# Fitting a minibinder to a RelE/ParE family toxin

The binder covers a mixed surface, where nonpolar side chains on the target's strands lie beside helices rich in charged residues. The target is a type II toxin-antitoxin system RelE/ParE family toxin from Methanomicrobiales.

Target sequence: MEYAIVWTDKSRKNLEKIPKKTAARIIERVDDIRDDPFPHIDRLAGSPWYKYRVGKYRVILDIKRNALIIFVIKVGPRRVVYRNLE

Starting minibinder, 74 residues: SESIDQRLRRRNEALIEPVKEGLIAGLEAKGYLEAAAEARRRLDRVIANAENYAAPDVIREEFVRIFEELLRQQ

Folding the sequences together gives this model.
Amino acid sequence: MEYAIVWTDKSRKNLEKIPKKTAARIIERVDDIRDDPFPHIDRLAGSPWYKYRVGKYRVILDIKRNALIIFVIKVGPRRVVYRNLE
Amino acid sequence: SESIDQRLRRRNEALIEPVKEGLIAGLEAKGYLEAAAEARRRLDRVIANAENYAAPDVIREEFVRIFEELLRQQ
């Protein structure tokens, strides 16, 4: 089953702050997991959201399993990506 | 050349109708035909009012909220 991947306004703004080649790689790596995301991701403690590691970057995902949609909520370096998650 | 934001916005926009149809089909596959008909009416209304949401990602969040509500009512 293939998930539709949708990039939120915040995640697109995050990518604009990342070097272009690195942002393109992150997008490709997220696209790569849409057929079977769960082996590649970890649940965030105290949250219904998930994280996906791409090099030194983390991608925060909201996965609606019943709807087959992955929302990309936030992208950033590990040190800052977990701040202000709501 | 197209910016990353512009490319991803265009991808999001292209997904609006396929995502809508996938959600409706999911309800139909479960046999929830009245819920599927109601989902079509409400999701079409969200699309018609899209200017009130400013961005395609807000539209699909509304889609998911409506879908989950209707599924819970079954």

The binder's helix 1 runs from the target's helices across to its strands, while helix 3 meets the strands and nearby loops. All structures here are modeled, so every effect on binding is a prediction rather than a measurement.

## Round 1

Q: What does R9Y, in the binder's helix 1, do to the starting design?

A: R9Y ranks worse. Binder R9 rests against target R12 despite their shared positive charge. Tyrosine removes that apparent repulsion, yet the variant has no reliable modeled placement.

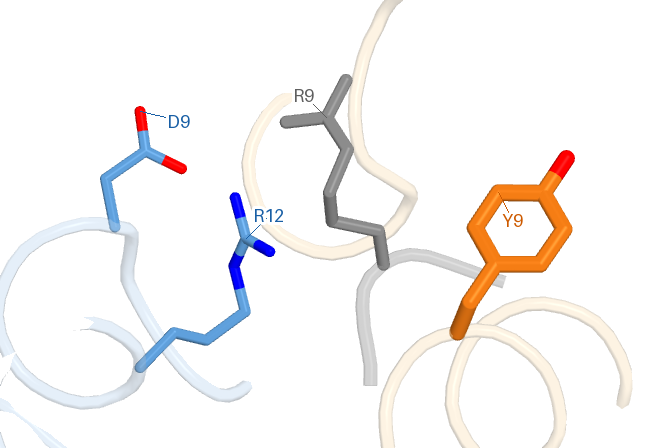
R9Y with the old side chain in gray, the new one in orange, and target D9 and R12 in blue. The close-ups each come from a single predicted structure, whose polar contacts are dashed; the text counts only contacts that most of the models share.

## Round 2

Q: How does V64A, in helix 3, fare?

A: V64A is predicted to boost binding greatly and is carried forward. Valine touches target K64 and F71; alanine makes no lasting contact, while binder L23 gains one with target K64. The benefit may come from replacing a beta-branched residue with one that suits a helix better.

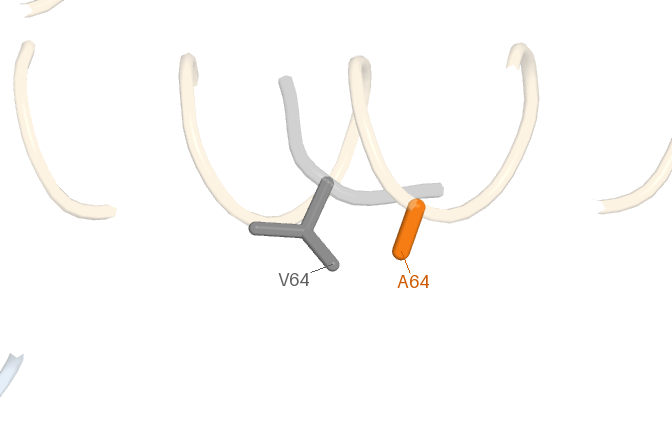
V64A, with the old binder laid onto the new pose.

## Round 3

Q: With alanine now at binder position 64, what follows from R9W?

A: Predicted affinity is much lower with R9W. Arginine lies against target R12, whereas the tryptophan variant finds no dependable pose. A bulky ring may be a poor match for this charged region.

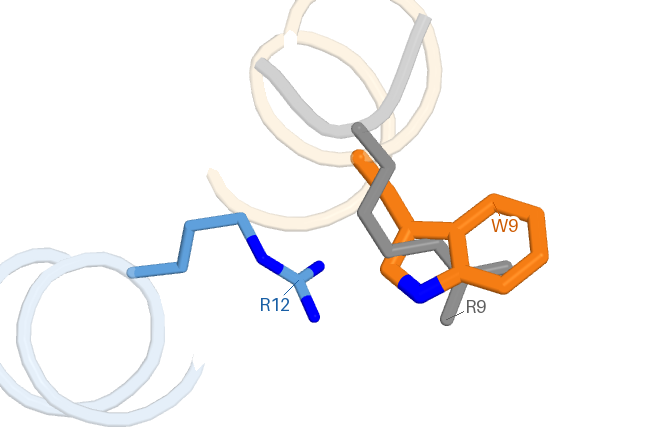
R9W beside target R12.

## Round 4

Q: What is the effect of L23G in helix 1?

A: L23G ranks far worse than the best design so far. Leucine contacts target K64 and I69, and without it the binder's position is uncertain. Glycine offers no side chain for packing and may also loosen the helix.

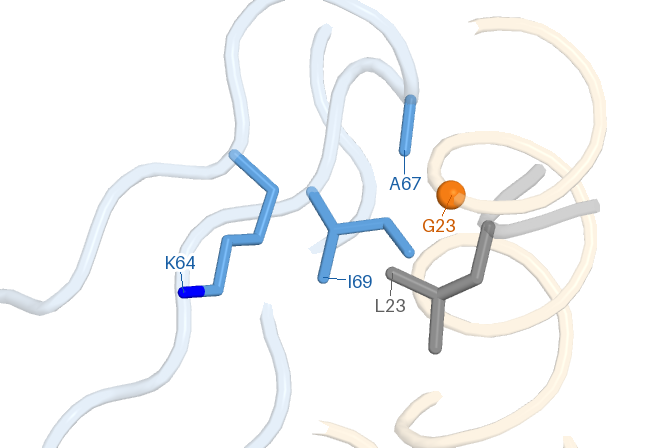
L23G laid onto the earlier pose, with target K64, A67 and I69.

## Round 5

Q: And L23A at the same position?

A: L23A is also predicted to impair binding severely, again with no trustworthy pose. Alanine favors helices, so flexibility alone is unlikely to explain both results. Leucine's reach toward target K64 and I69 probably matters.

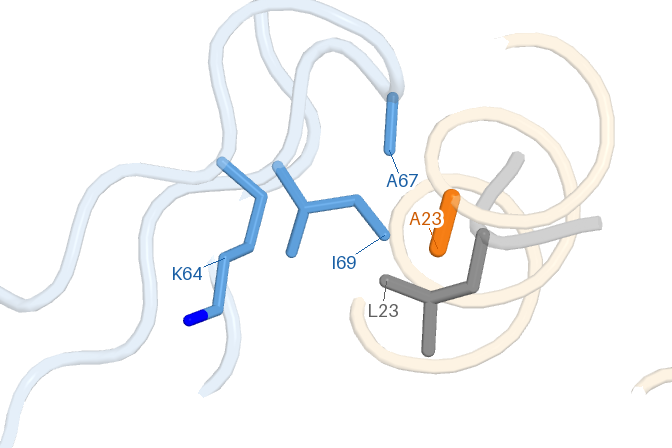
L23A laid onto the earlier pose, near target K64, A67 and I69.

## Round 6

Q: What happens with I4S, near the start of helix 1?

A: I4S is predicted to diminish binding sharply. Isoleucine sits against target K20 and A23, but the serine variant cannot be placed reliably. A small polar group likely fails to cover these residues' hydrocarbon surfaces.

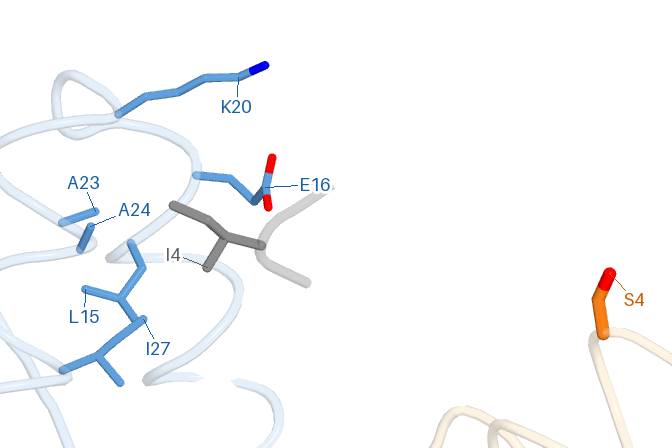
I4S overlaid on the earlier pose, with target L15, K20 and A23 among its neighbors.

## Round 7

Q: How does V19L in helix 1 compare?

A: V19L ranks far worse. Valine touches target I69 and F71, while leucine keeps only I69, and binder L23 loses its contacts with target K64 and I69. The longer side chain may hold this stretch of helix away from the strands.

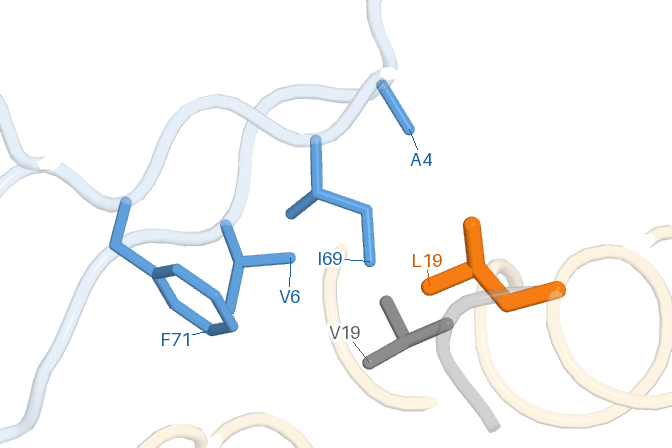
V19L with target A4, V6, I69 and F71.

## Round 8

Q: What does R11S do in helix 1?

A: With R11S, predicted affinity is far lower. Arginine forms a salt bridge to target D31, although the positive target R34 is close by. Serine cannot supply that charge pairing, which may be why no clear binding arrangement emerges.

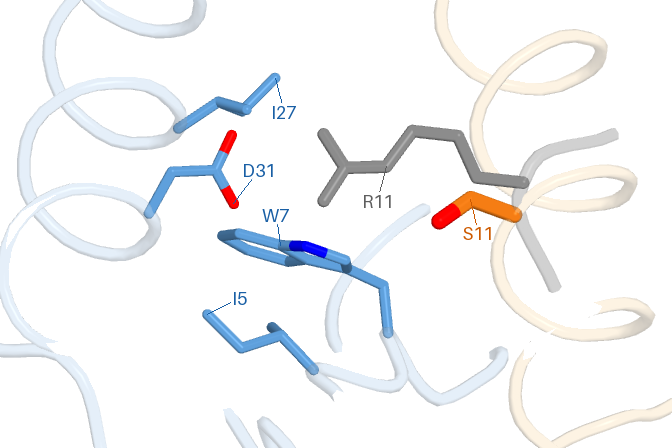
R11S overlaid on the earlier pose, with target I5, W7, I27 and D31.

## Round 9

Q: How does the binder respond to I4Y?

A: I4Y is predicted to impair binding greatly. Isoleucine's packing against target K20 and A23 gives way to an uncertain pose. Since serine also fares badly, this site seems to prefer a medium-sized aliphatic side chain.

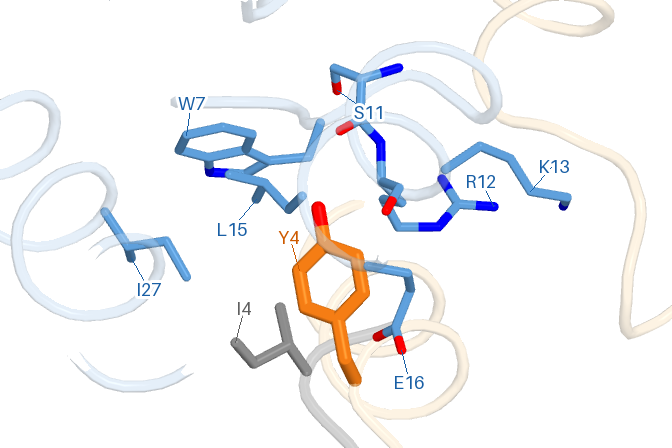
I4Y laid onto the earlier pose, with target residues including W7, R12, L15 and E16.

## Round 10

Q: G22M adds a side chain to helix 1. What is the result?

A: G22M ranks much worse. Glycine only grazes target N66 and A67; methionine reaches target L68, and the binder shifts. Binder F67 picks up target N66 and A67, and binder L71 picks up N66, but binder L23 leaves target K64 and I69. Making room for methionine apparently costs more than the new contacts return.

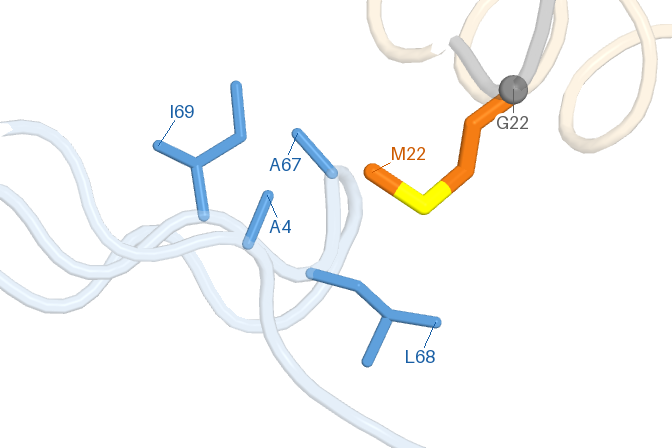
G22M, with the old binder laid onto the new pose, near target A4, A67, L68 and I69.

## Round 11

Q: What about R9M, with its flexible, uncharged side chain?

A: R9M is predicted to diminish binding substantially. Methionine retains arginine's contact with target R12. Binder D5 gains packing against target R12 and binder F67 against target N66, while binder L23 loses target K64. These contacts do not readily explain so large a drop.

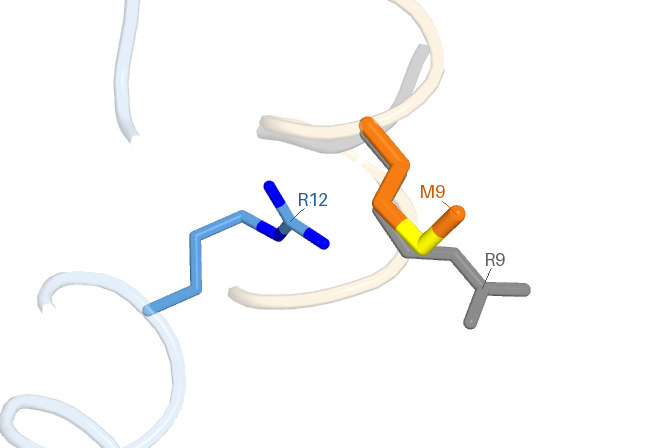
R9M next to target R12.

## Round 12

Q: Where does R60L, in helix 3, rank?

A: R60L ranks better and joins V64A in the best design so far. Arginine makes a salt bridge to target D62 and touches target F71 and I73; leucine settles against target V6 instead. Binder L15 gains target A4, and binder E61 and A64 gain target F71, although binder L23 loses target K64 and I69. A nonpolar residue plausibly seats the helix better on these hydrophobic strand residues.

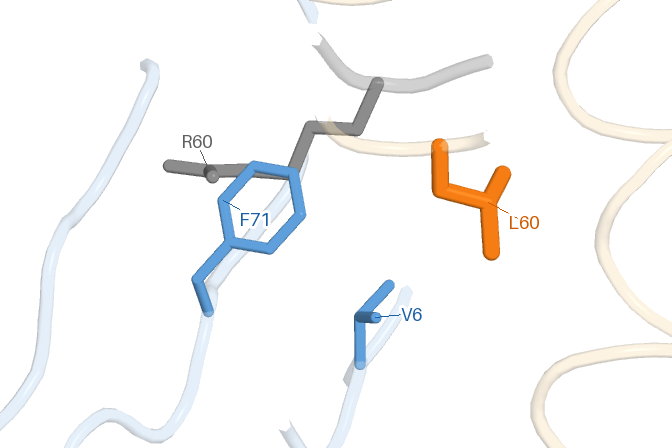
R60L, with the old binder laid onto the new pose, beside target V6 and F71.

## Round 13

Q: What does D5S in helix 1 do to the R60L/V64A design?

A: D5S leaves predicted affinity about the same and is not kept. Aspartate has a salt bridge to target R12 and a backbone hydrogen bond with target E16, but lies near the negative target D9. Serine hydrogen-bonds to R12 and touches both R12 and E16. Reduced repulsion may offset the lost salt bridge.

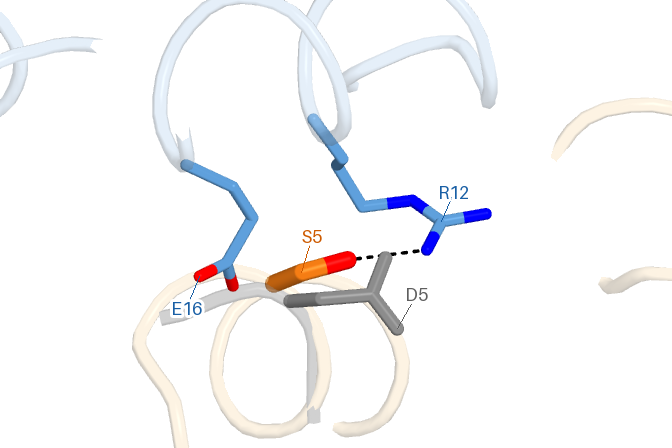
D5S with target R12 and E16.

## Round 14

Q: What is the outcome of L60E?

A: L60E is predicted to impair binding severely. Leucine covers target V6, whereas the glutamate variant has no well-defined placement. Burying a negative charge against this nonpolar patch is probably costly.

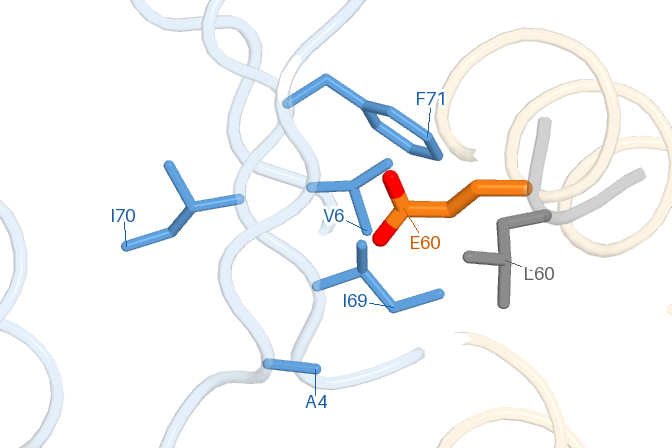
L60E overlaid on the earlier pose, with target residues including V6, I69 and F71.

## Round 15

Q: And L60M?

A: L60M ranks about level with the best design so far, so leucine stays. Methionine keeps the contact with target V6 and adds target F71, while binder N12 also reaches V6. Either nonpolar side chain seems adequate here.

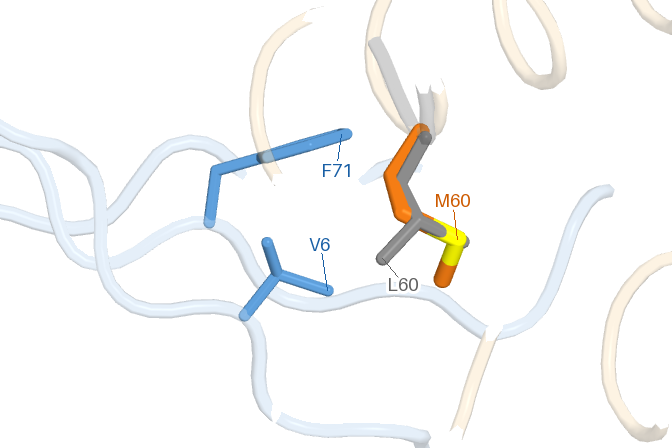
L60M beside target V6 and F71.

## Round 16

Q: How does A64Y change the ranking?

A: A64Y leaves it essentially unchanged, and alanine is retained. Alanine touches only target F71; tyrosine also meets target K64 and A67 and hydrogen-bonds to target N66. A large residue evidently fits in this design, suggesting that valine's drawback is its branching rather than its size.

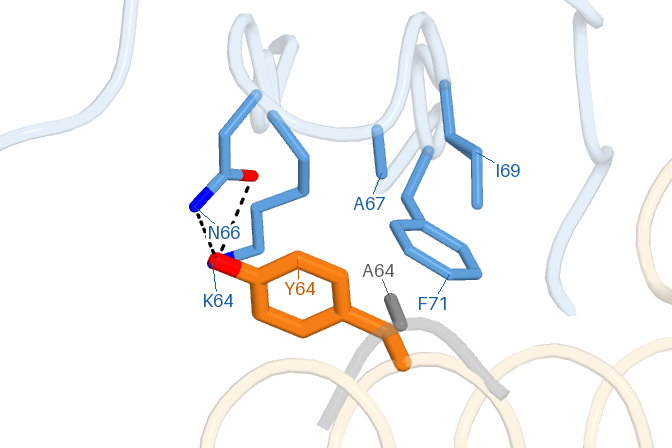
A64Y with target K64, N66, A67, I69 and F71.

## Round 17

Q: What comes of L8K in helix 1?

A: Predicted affinity is far lower with L8K. Leucine nestles among target W7, R12 and I27, while the lysine variant lacks a convincing pose. Lysine would likely bury a positive charge in a largely nonpolar site beside the positive R12.

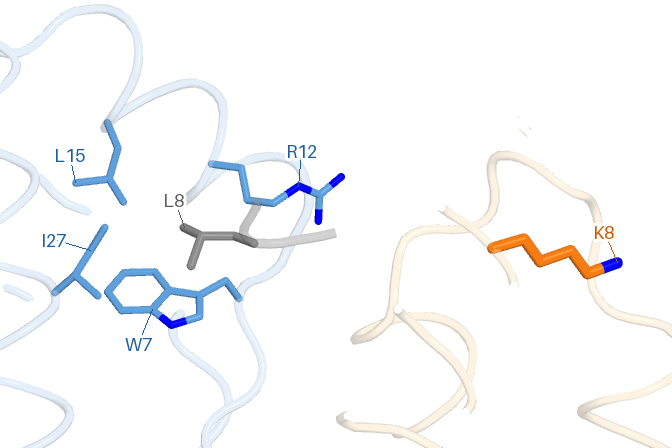
L8K laid onto the earlier pose, with target W7, R12, L15 and I27.

## The overall best design

R60L/V64A is the best design of the series and ranks far better than the start.

Final sequence: SESIDQRLRRRNEALIEPVKEGLIAGLEAKGYLEAAAEARRRLDRVIANAENYAAPDVILEEFARIFEELLRQQ

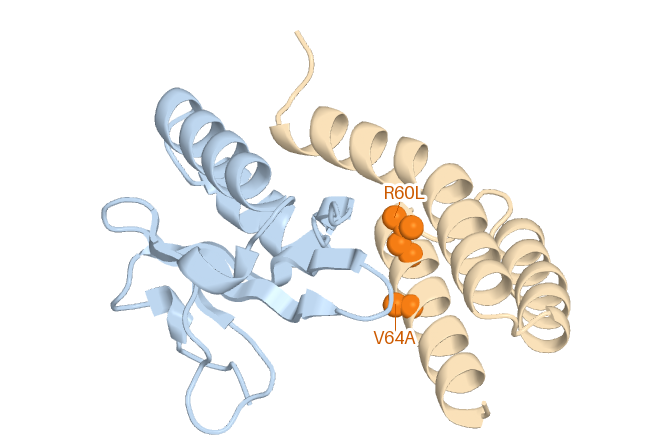
The final complex, with the target in pale blue, the binder in pale orange, and the side chains changed by R60L/V64A as orange spheres.

## What this target wants from a binder

On binder helix 1, the predictions favor well-fitted aliphatic side chains: I4 against target L15, L8 against target W7 and I27, V19 against target I69, and L23 against target A67. They also favor arginine at binder position 11, paired with target D31, and at position 9, despite the nearby target R12. Binder position 5 accepts aspartate or serine. Binder N12 and D57 hydrogen-bond to the target backbone, but no edit tests them.

On helix 3, the predictions favor leucine or methionine at position 60, over target V6, and alanine or tyrosine at position 64, beside target F71.

They argue against charge at binder positions 8 and 60, serine or tyrosine at 4, aromatic or nonpolar replacements at 9, added bulk at 19 or 22, and shrinking 23. On this surface, extra contacts alone do not ensure higher predicted affinity.